The target was a DUF4143 domain-containing protein from Mesorhizobium, and the sequence used may represent a single domain of it.

Target sequence: MLLTLPGQRLWAIEIKRSLTPKVEKGFHQACEDLAPEQRFVVFPGSERFPLQHGIEAVPLQDMGRALLDEA

The site was largely hydrophobic, combining the target's N-terminal strand with neighboring strands, helices and loops. The binder was an antibody Fv, numbered here sequentially along each chain.

Starting design: VH: QVQLVQSGGEVKKPGASVKVSCKASGYDILYHAMSWVRQAPGQGLEWMGWILEIFGVAKYAQKVQGRVSMTIDTHTSTANMELRSLRSDDTAVYYCAKGPDVLLKNSNALEMDVWGQGTTVTVSS VL: DVVMTQSPLSLPVTLGQPASISCRSSQSVVYNGGITFLSWFQQRPGQSPRRLIYKASNRASGVPDRFSGSGSGTDFTLKISRVEAEDVGVYYCMQAFQLPYTFGGGTKVEIK

The predicted pose of the binder on its target:
């Protein structure tokens, strides 16, 4: 999914139901084409950690916190 | 079949509050943003805000910030919008509108693809 | 805020003839990679809005092919190739490029 934010900012978010978040080829390609400010794979885990290509694995609660902190 | 059915019209006095309900059917309300849009009599459309329940996030237009609350009840599949401290210029038809499934690639989560029938709120002294 | 300006405000049309509605944004609503966050809505008299076009040129499901959207950057057009009686109503463009989302002022289409 794509999410627009104030100030012409774009976040790319892929939501996974699996506990093992992976960077899908299609998501990686979309991120390279669009160059969004932030690139997330949201998953039902407990810890946030980096993945490949500037993409971050993010638990659901941490994704919600990040979105609430944006003005 | 996707459907949004809103609560009935209301007449309120200035300073009161109103709560407009929007019951969703035919899809899972958790995975779709819900936007609220209003239309004053004889006027155009004004976006008020959105809620995306899977992340527990709501964002409001600055004009109504501080007076509005948007919530989702996933058990009843119902979105609610509450507007407090009503003024006469809050008289409008209030619409709920759903976004696409957030699991879809390259979709803007906040698009408005299906709309409710509208709820008329009249604020008069 | 992104200001959306529509013209004309009122558009009397003859049945079977084409109609064209203009929408201009105060800044570009096209993101890197060419995605355009512009939609068109139809509001028939006494009804709620209905999405016609998204991403500037994609018809929504169930929308007749006589409706088409075009444009880029700041200038966008909705066309009705052959106006029918059920096309009477008010048409709105909307940008979803940045918050707050904003609508054009509307164009009222009427039959002459």
């Amino acid at each position: 999914m794509l999410l627009t934010l104030p100030g012409q900012r774009l976040w790319a978010i892929e939501i996974k139901r699996s506990l093992t978040p992976k960077v899908e080829k299609g998501f990686h390609q979309a991120c390279e084409d669009l160059a969004p400010e932030q690139r997330f794979v949201v998953f039902p885990g407990s810890e946030r950690f980096p993945l490949q290509h500037g993409i971050e694995a993010v638990p659901l609660q941490d994704m919600g916190r990040a979105l609430l902190d944006e003005a | 079949q996707v459907q949004l059915v809103q609560s009935g019209g209301e007449v309120k006095k200035p300073g009161a509050s109103v709560k407009v309900s929007c019951k969703a059917s035919g899809y899972d309300i958790l995975y779709h943003a819900m936007s609220w849009v209003r239309q004053a009599p004889g006027q155009g459309l004004e976006w008020m805000g959105w809620i995306l329940e899977i992340f527990g996030v709501a964002k409001y237009a600055q004009k109504v910030q501080g007076r509005v609350s948007m919530t989702i009840d996933t058990h009843t599949s119902t979105a609610n919008m509450e507007l407090r401290s009503l003024r006469s210029d809050d008289t409008a038809v209030y619409y709920c509108a759903k976004g696409p499934d957030v699991l879809l690639k390259n979709s803007n989560a906040l698009e408005m693809d299906v709309w409710g029938q509208g709820t008329t709120v009249t604020v008069s002294s | 805020d992104v200001v959306m300006t529509q013209s004309p405000l009122s558009l009397p049309v003859t049945l079977g003839q084409p109609a064209s509605i203009s929408c201009r944004s105060s800044q570009s609503v096209v993101y890197n990679g060419g995605i355009t966050f512009l939609s068109w809505f139809q509001q028939r008299p006494g009804q709620s809005p209905r999405r016609l076009i998204y991403k500037a040129s994609n018809r929504a499901s169930g929308v007749p092919d006589r409706f088409s959207g075009s444009g880029s950057g700041t200038d966008f057009t909705l066309k009705i190739s052959r106006v029918e009686a059920e096309d009477v109503g008010v048409y709105y463009c909307m940008q979803a490029f940045q918050l707050p989302y904003t609508f054009g002022g509307g164009t009222k289409v009427e039959i002459k």

In the starting model, CDR-H3 formed backbone hydrogen bonds with target Leu2, CDR-H2 lay against the target's C-terminal helix, and the VL loops reached from target Thr4 to Ala35. All structures and outcomes were computed, so every statement about binding is a prediction from a modeled interface, not a measurement.

Each step tested one mutation in the working design, the best design found up to that point. Binder residues carry the label VH or VL, and all other residues belong to the target.

## Step 1: VH position 107

VH Ser107Thr, in CDR-H3, was computed to be favorable and entered the working design. Both serine and threonine formed a backbone-to-backbone hydrogen bond with target Leu2, so the contacts did not explain the gain. Threonine's branched side chain favors extended conformations and may have steadied this strand-like pairing.

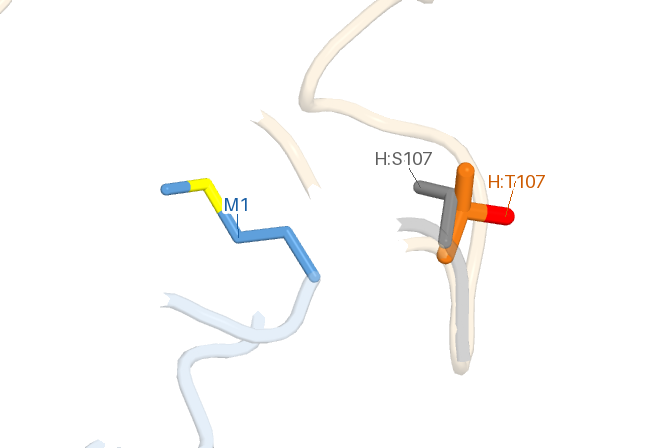
VH Ser107Thr is shown near target Met1, with the old side chain in gray, the new one in orange and the target in blue. Here and below, any dashes link polar atoms that lie close in one sampled model; the text counts only contacts that most of the models share.

## Step 2: VL position 34

VL Gly34Thr, in CDR-L1, scored above the working design and was retained. Glycine had made no consistent contact, whereas threonine rested against target Leu34. Nearby, VL Tyr31 gained packing against target Ala35 and Pro36. A small side chain probably filled unused space and helped the loop settle against the target.

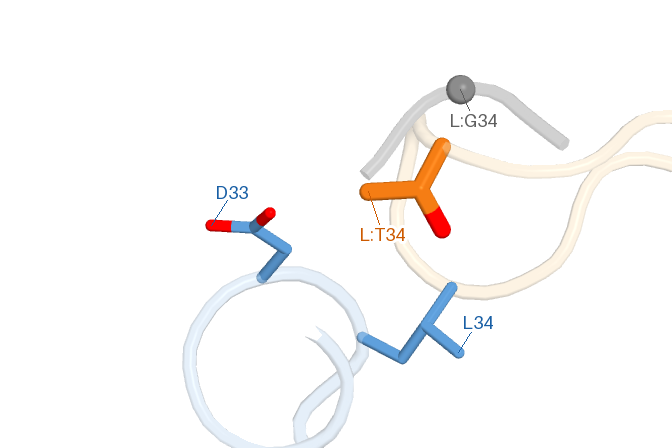
VL Gly34Thr is shown with target Asp33 and Leu34.

## Step 3: VL position 31

VL Tyr31Phe, in CDR-L1, was predicted to weaken binding greatly and was discarded. Tyrosine had packed against target Leu10, Ala35 and Pro36 and hydrogen-bonded to the Ala35 backbone. Phenylalanine kept Leu10 and reached Leu34 but lost the rest, while VL Leu99 gained contact with target Leu5. Because the two side chains differ only by a hydroxyl, that group likely anchored the ring beside the target loop.

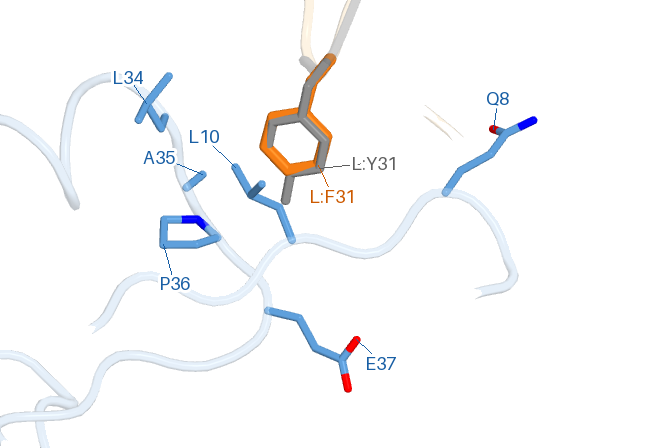
VL Tyr31Phe is shown with target Leu10, Leu34, Ala35 and Pro36 among the surrounding residues.

## Step 4: VH position 105

VH Lys105His, in CDR-H3, scored about level with the working design and was not adopted. Lysine's salt bridge to target Glu14 gave way to a hydrogen bond, and the histidine ring packed against Glu14, Gly26 and Phe27. VH Leu52 also gained contact with target Met1. The added packing may have offset the lost charge pair.

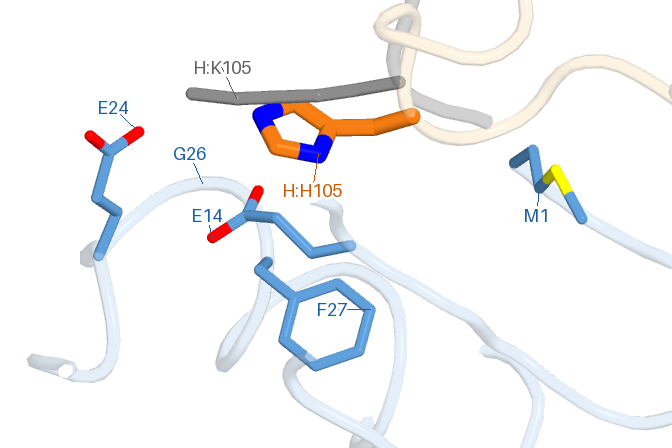
VH Lys105His is shown with target Met1, Glu14, Glu24, Gly26 and Phe27.

## Step 5: VH position 109

VH Ala109Leu, in CDR-H3, was far inferior by the score and was rejected. Alanine had touched target Met1 and shared a backbone hydrogen bond with Leu2. Leucine contacted Met1 and Leu3, but the hydrogen bond disappeared, as did the packing of VH Leu110 against Leu3. The extra bulk apparently pushed the paired backbones apart, a cost that more hydrophobic surface could not repay.

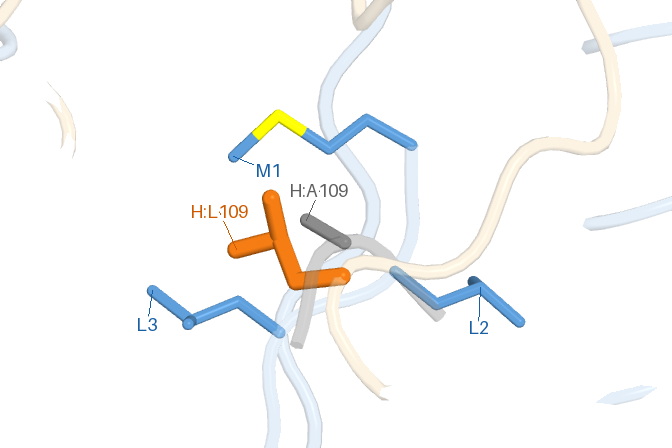
VH Ala109Leu is shown with target Met1, Leu2 and Leu3.

## Step 6: VH position 104

VH Leu104Phe, in CDR-H3, was computed to be unfavorable, and leucine stayed. The leucine backbone had hydrogen-bonded to that of target Met1, whereas phenylalanine held no lasting contact. The ring may have altered the path of the loop, illustrating how a side-chain change can remove a bond made by the main chain.

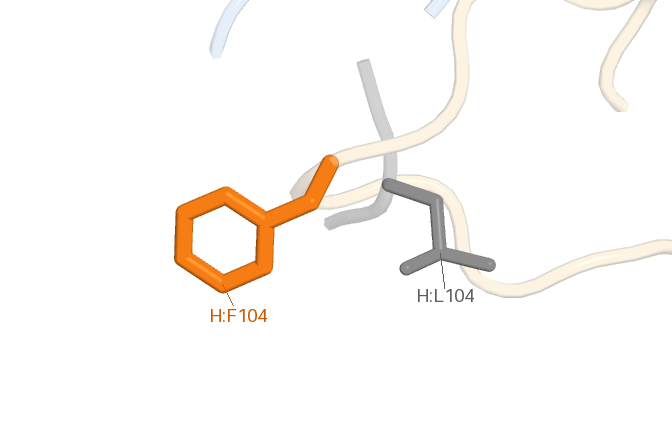
VH Leu104Phe is shown alone, with no target residue near enough to be drawn.

## Step 7: VL position 37

VL Phe37Glu, in CDR-L1, was predicted to be very harmful and was dropped. Phenylalanine had packed against target Thr4, but glutamate found no stable partner. VL Ala96 lost its hydrogen bond to Thr4, and VL Tyr31 lost its packing against Ala35 and Pro36. New contacts from VL Asn32 to Asp33 and Leu34, and from VL Leu99 to Thr4, did not compensate. Replacing a nonpolar ring with a charge probably unsettled the surrounding VL surface.

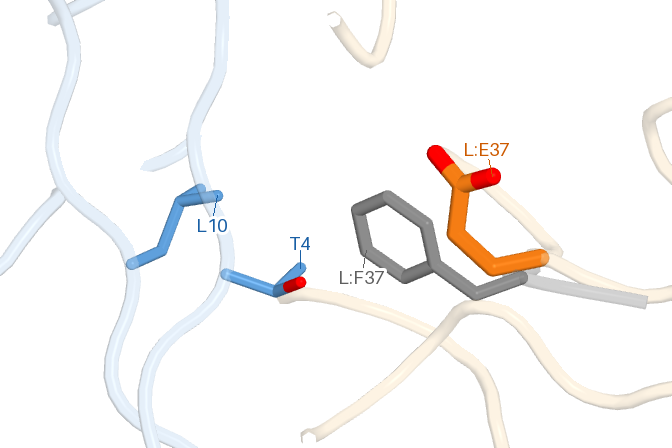
VL Phe37Glu is shown with target Thr4 and Leu10.

## Step 8: VH position 106

VH Asn106Leu, in CDR-H3, was predicted to strengthen binding and joined the working design. Asparagine had only grazed target Leu2, Ala30 and Leu34, whereas leucine packed against helical Ala30. VH Ile54 also gained contact with target Leu60, although the salt bridge between VH Lys105 and Glu14 was lost. A nonpolar side chain evidently suited this hydrophobic patch better than an amide, and the charge pair appeared dispensable.

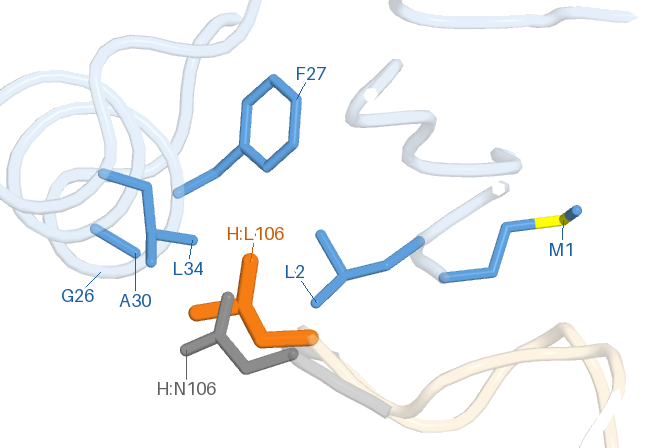
VH Asn106Leu is shown with nearby target residues including Leu2, Phe27, Ala30 and Leu34.

## Step 9: VH position 103

VH Leu103Asp, in CDR-H3, scored below the working design and was set aside. Leucine had packed against target Ile15, which aspartate only brushed. VH Ile54 picked up Ile15 and VH Leu106 picked up Leu2, but VL Asn32 lost a hydrogen bond to the target Leu34 backbone. A short, charged side chain was probably poor cover for Ile15, even with target Arg17 nearby.

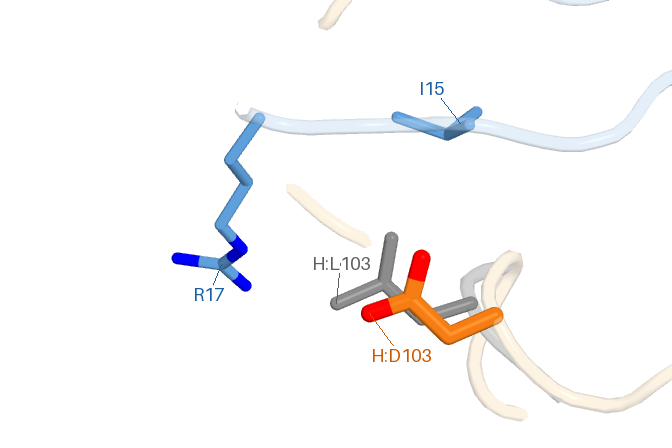
VH Leu103Asp is shown with target Ile15 and Arg17.

## Step 10: VH position 31

VH Tyr31Leu, in CDR-H1, was predicted to be harmless but brought no gain, so tyrosine remained. Its marginal contact with target Arg17 vanished, and leucine made no persistent replacement. VL Phe37 also lost contact with target Leu10. This position seemed to lie at the rim of the interface, where the ring contributed little.

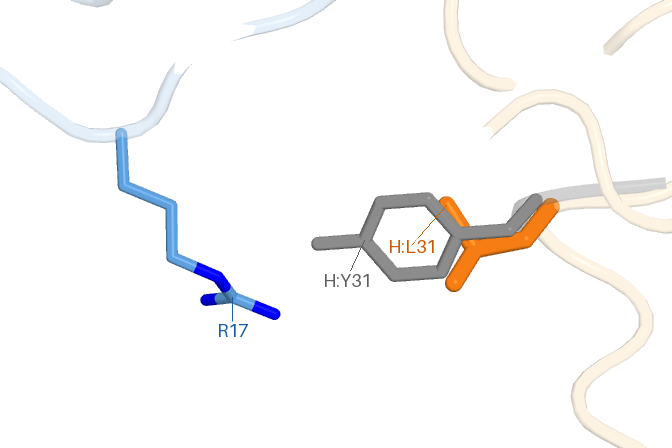
VH Tyr31Leu is shown with target Arg17.

## Step 11: VH position 50

VH Trp50Phe, in CDR-H2, left the score essentially unchanged and was not carried forward. Tryptophan by then only skimmed target Leu3, and the smaller ring made no regular contact. VL Leu99 gained packing against Leu5, while VH Ile54 lost Leu60 and VL Tyr31 lost its packing against Ala35. The larger ring therefore appeared unnecessary.

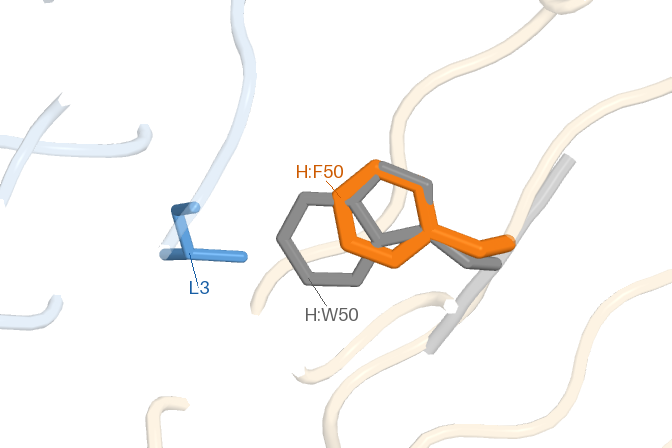
VH Trp50Phe is shown with target Leu3.

## Step 12: VH position 108

VH Asn108Asp, in CDR-H3, was inferior by the score and was not kept. Asparagine had lightly touched target Leu2 and Thr4, and aspartate remained in slight contact with Leu2 alone. The clearer losses lay elsewhere: VH Ile54 packing against Leu60, the VH Leu104 hydrogen bond to Met1, and the VL Asn32 hydrogen bond to Leu34. Since the side chains are nearly identical in shape, the new charge or altered hydrogen bonding may have disturbed the loop.

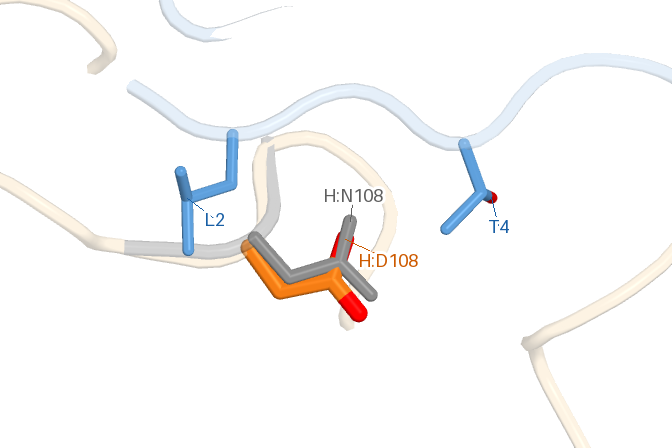
VH Asn108Asp is shown with target Leu2 and Thr4.

## Step 13: VL position 101

VL Tyr101Pro, in CDR-L3, was predicted to weaken binding and was discarded. Proline lost tyrosine's hydrogen bond to target Thr4 and offered no contact in return. Packing also lapsed between VH Phe55 and Ile13, VH Ala109 and Met1, and VH Leu110 and Leu3. The VH Lys105 salt bridge to Glu14 returned, and VH Leu52 and VL Phe37 reached Met1 and Leu2, respectively. These shifts suggested that tyrosine helped position the target's first strand.

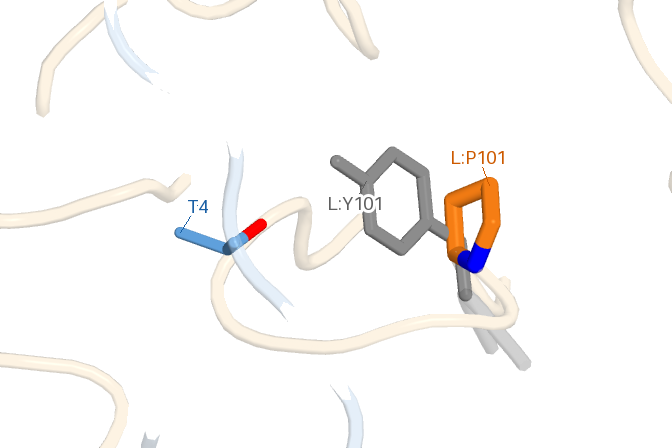
VL Tyr101Pro is shown with target Thr4.

## Step 14: VH position 55

VH Phe55Asp, in CDR-H2, was computed to be strongly unfavorable and was rejected. Phenylalanine had occupied a hydrophobic pocket formed by target Met1, Ile13, Ile15, Val42, Leu60, Met63 and Leu67. The aspartate variant could not be placed reliably on the target, so its contacts were unknown. Leaving the pocket unfilled and presenting a charge to it would both be expected to cost affinity.

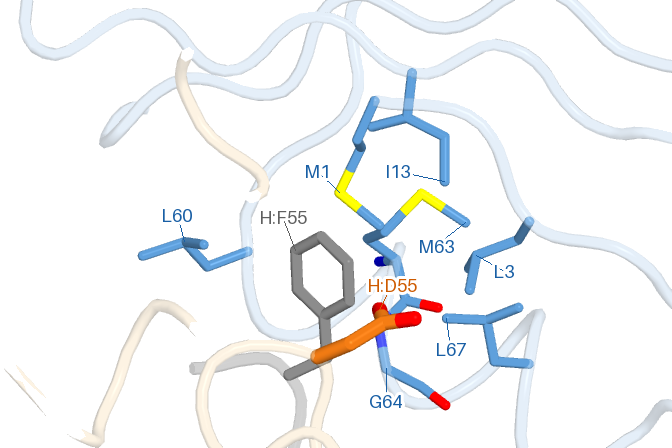
VH Phe55Asp is shown with the variant laid onto the earlier design's pose, among target residues including Met1, Ile13, Leu60, Met63 and Leu67.

## Step 15: VH position 55

VH Phe55Trp scored far below the working design, which kept phenylalanine. Tryptophan still contacted target Met1, Ile13, Leu60, Met63 and Leu67 and added Gly64, but it lost Ile15 and Val42. The larger ring probably could not seat in the same way. Together with the aspartate result, this suggested that the pocket selected for shape as well as hydrophobicity.

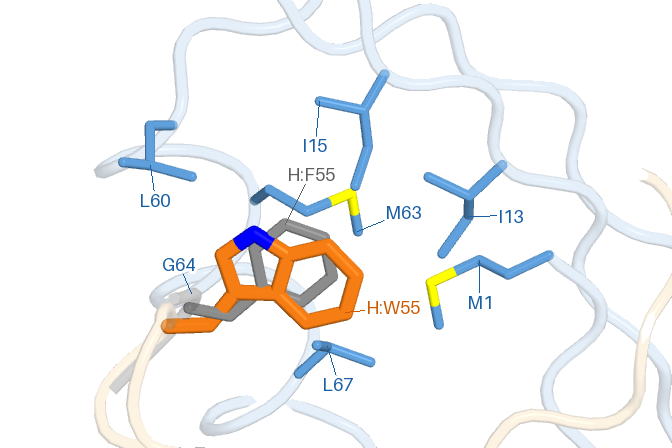
VH Phe55Trp is shown with target Met1, Ile13, Ile15, Leu60, Met63, Gly64 and Leu67.

## Step 16: VH position 110

VH Leu110Asn, in CDR-H3, was predicted to be harmful and was left out. Leucine had packed against target Leu3, whereas asparagine made only glancing contact with Leu3 and Thr4. The adjacent VH Ala109 also lost its packing against Met1. An amide of similar size apparently could not replace the nonpolar contact along this strand.

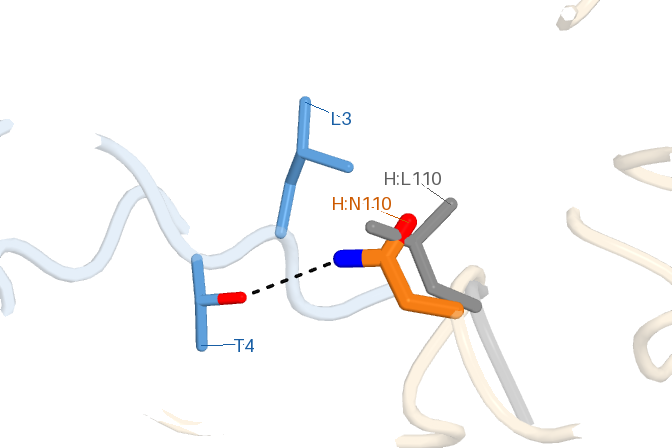
VH Leu110Asn is shown with target Leu3 and Thr4.

## Step 17: VL position 97

VL Phe97Tyr, in CDR-L3, was computed to be unfavorable and was not retained. Both rings packed against target Gln8, and the added hydroxyl gained no hydrogen bond to the target. VL Phe37 lost contact with Leu10, but that also happened in step 10 without penalty, so the contacts left this result largely unexplained.

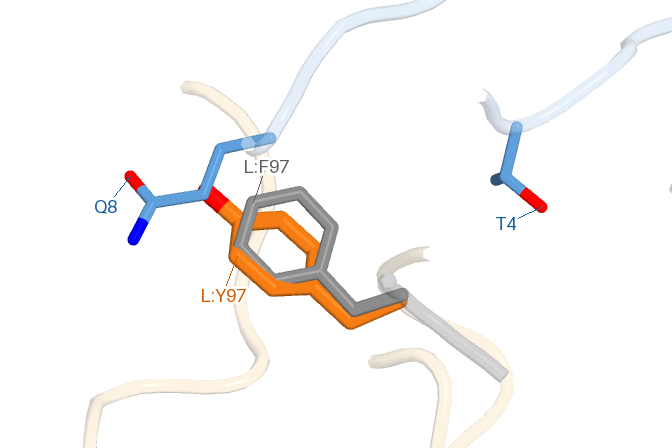
VL Phe97Tyr is shown with target Thr4 and Gln8.

## The final design

The best design overall combined VH Ser107Thr, VL Gly34Thr and VH Asn106Leu. It scored far above the starting design, and its interface was modeled with confidence.

Final design: VH: QVQLVQSGGEVKKPGASVKVSCKASGYDILYHAMSWVRQAPGQGLEWMGWILEIFGVAKYAQKVQGRVSMTIDTHTSTANMELRSLRSDDTAVYYCAKGPDVLLKLTNALEMDVWGQGTTVTVSS VL: DVVMTQSPLSLPVTLGQPASISCRSSQSVVYNGTITFLSWFQQRPGQSPRRLIYKASNRASGVPDRFSGSGSGTDFTLKISRVEAEDVGVYYCMQAFQLPYTFGGGTKVEIK

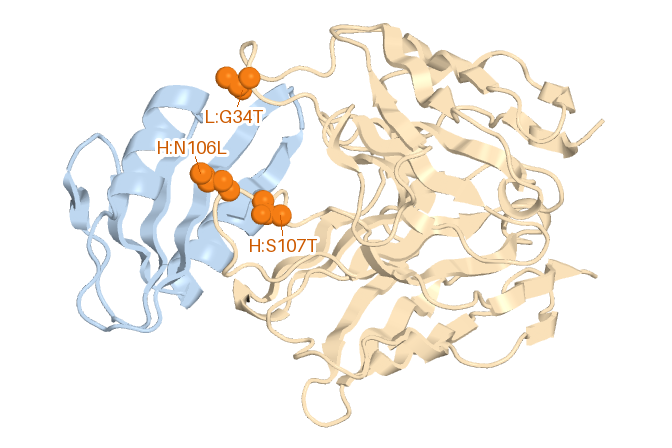
The whole final complex is shown with the target in pale blue, the binder in pale orange and the side chains that differ from the start as orange spheres.

## What the predictions favored

In VH, the predictions favored phenylalanine at position 55 to fill the target's hydrophobic pocket, and leucines at 103, 106 and 110 to cover Ile15, Ala30 and Leu3. They also favored CDR-H3 backbone pairing with target Met1 and Leu2, supported by VH Leu104, VH Thr107 and the small VH Ala109.

In VL, the preferred residues were tyrosines at 31 and 101, hydrogen-bonding to the target Ala35 backbone and to Thr4. Phenylalanines at VL 37 and 97 packed against Thr4 and Gln8, and threonine at VL 34 met target Leu34.

VH positions 31, 50 and 105 each tolerated the one replacement tried. The predictions argued against extra bulk at VH 55, 104 and 109, acidic side chains at VH 55, 103 and 108 or VL 37, and an amide at VH 110. They likewise disfavored proline at VL 101, removing the hydroxyl at VL 31 and adding one at VL 97. Overall, the modeled target preferred closely fitted nonpolar side chains that left the hydrogen bonds to its backbone intact.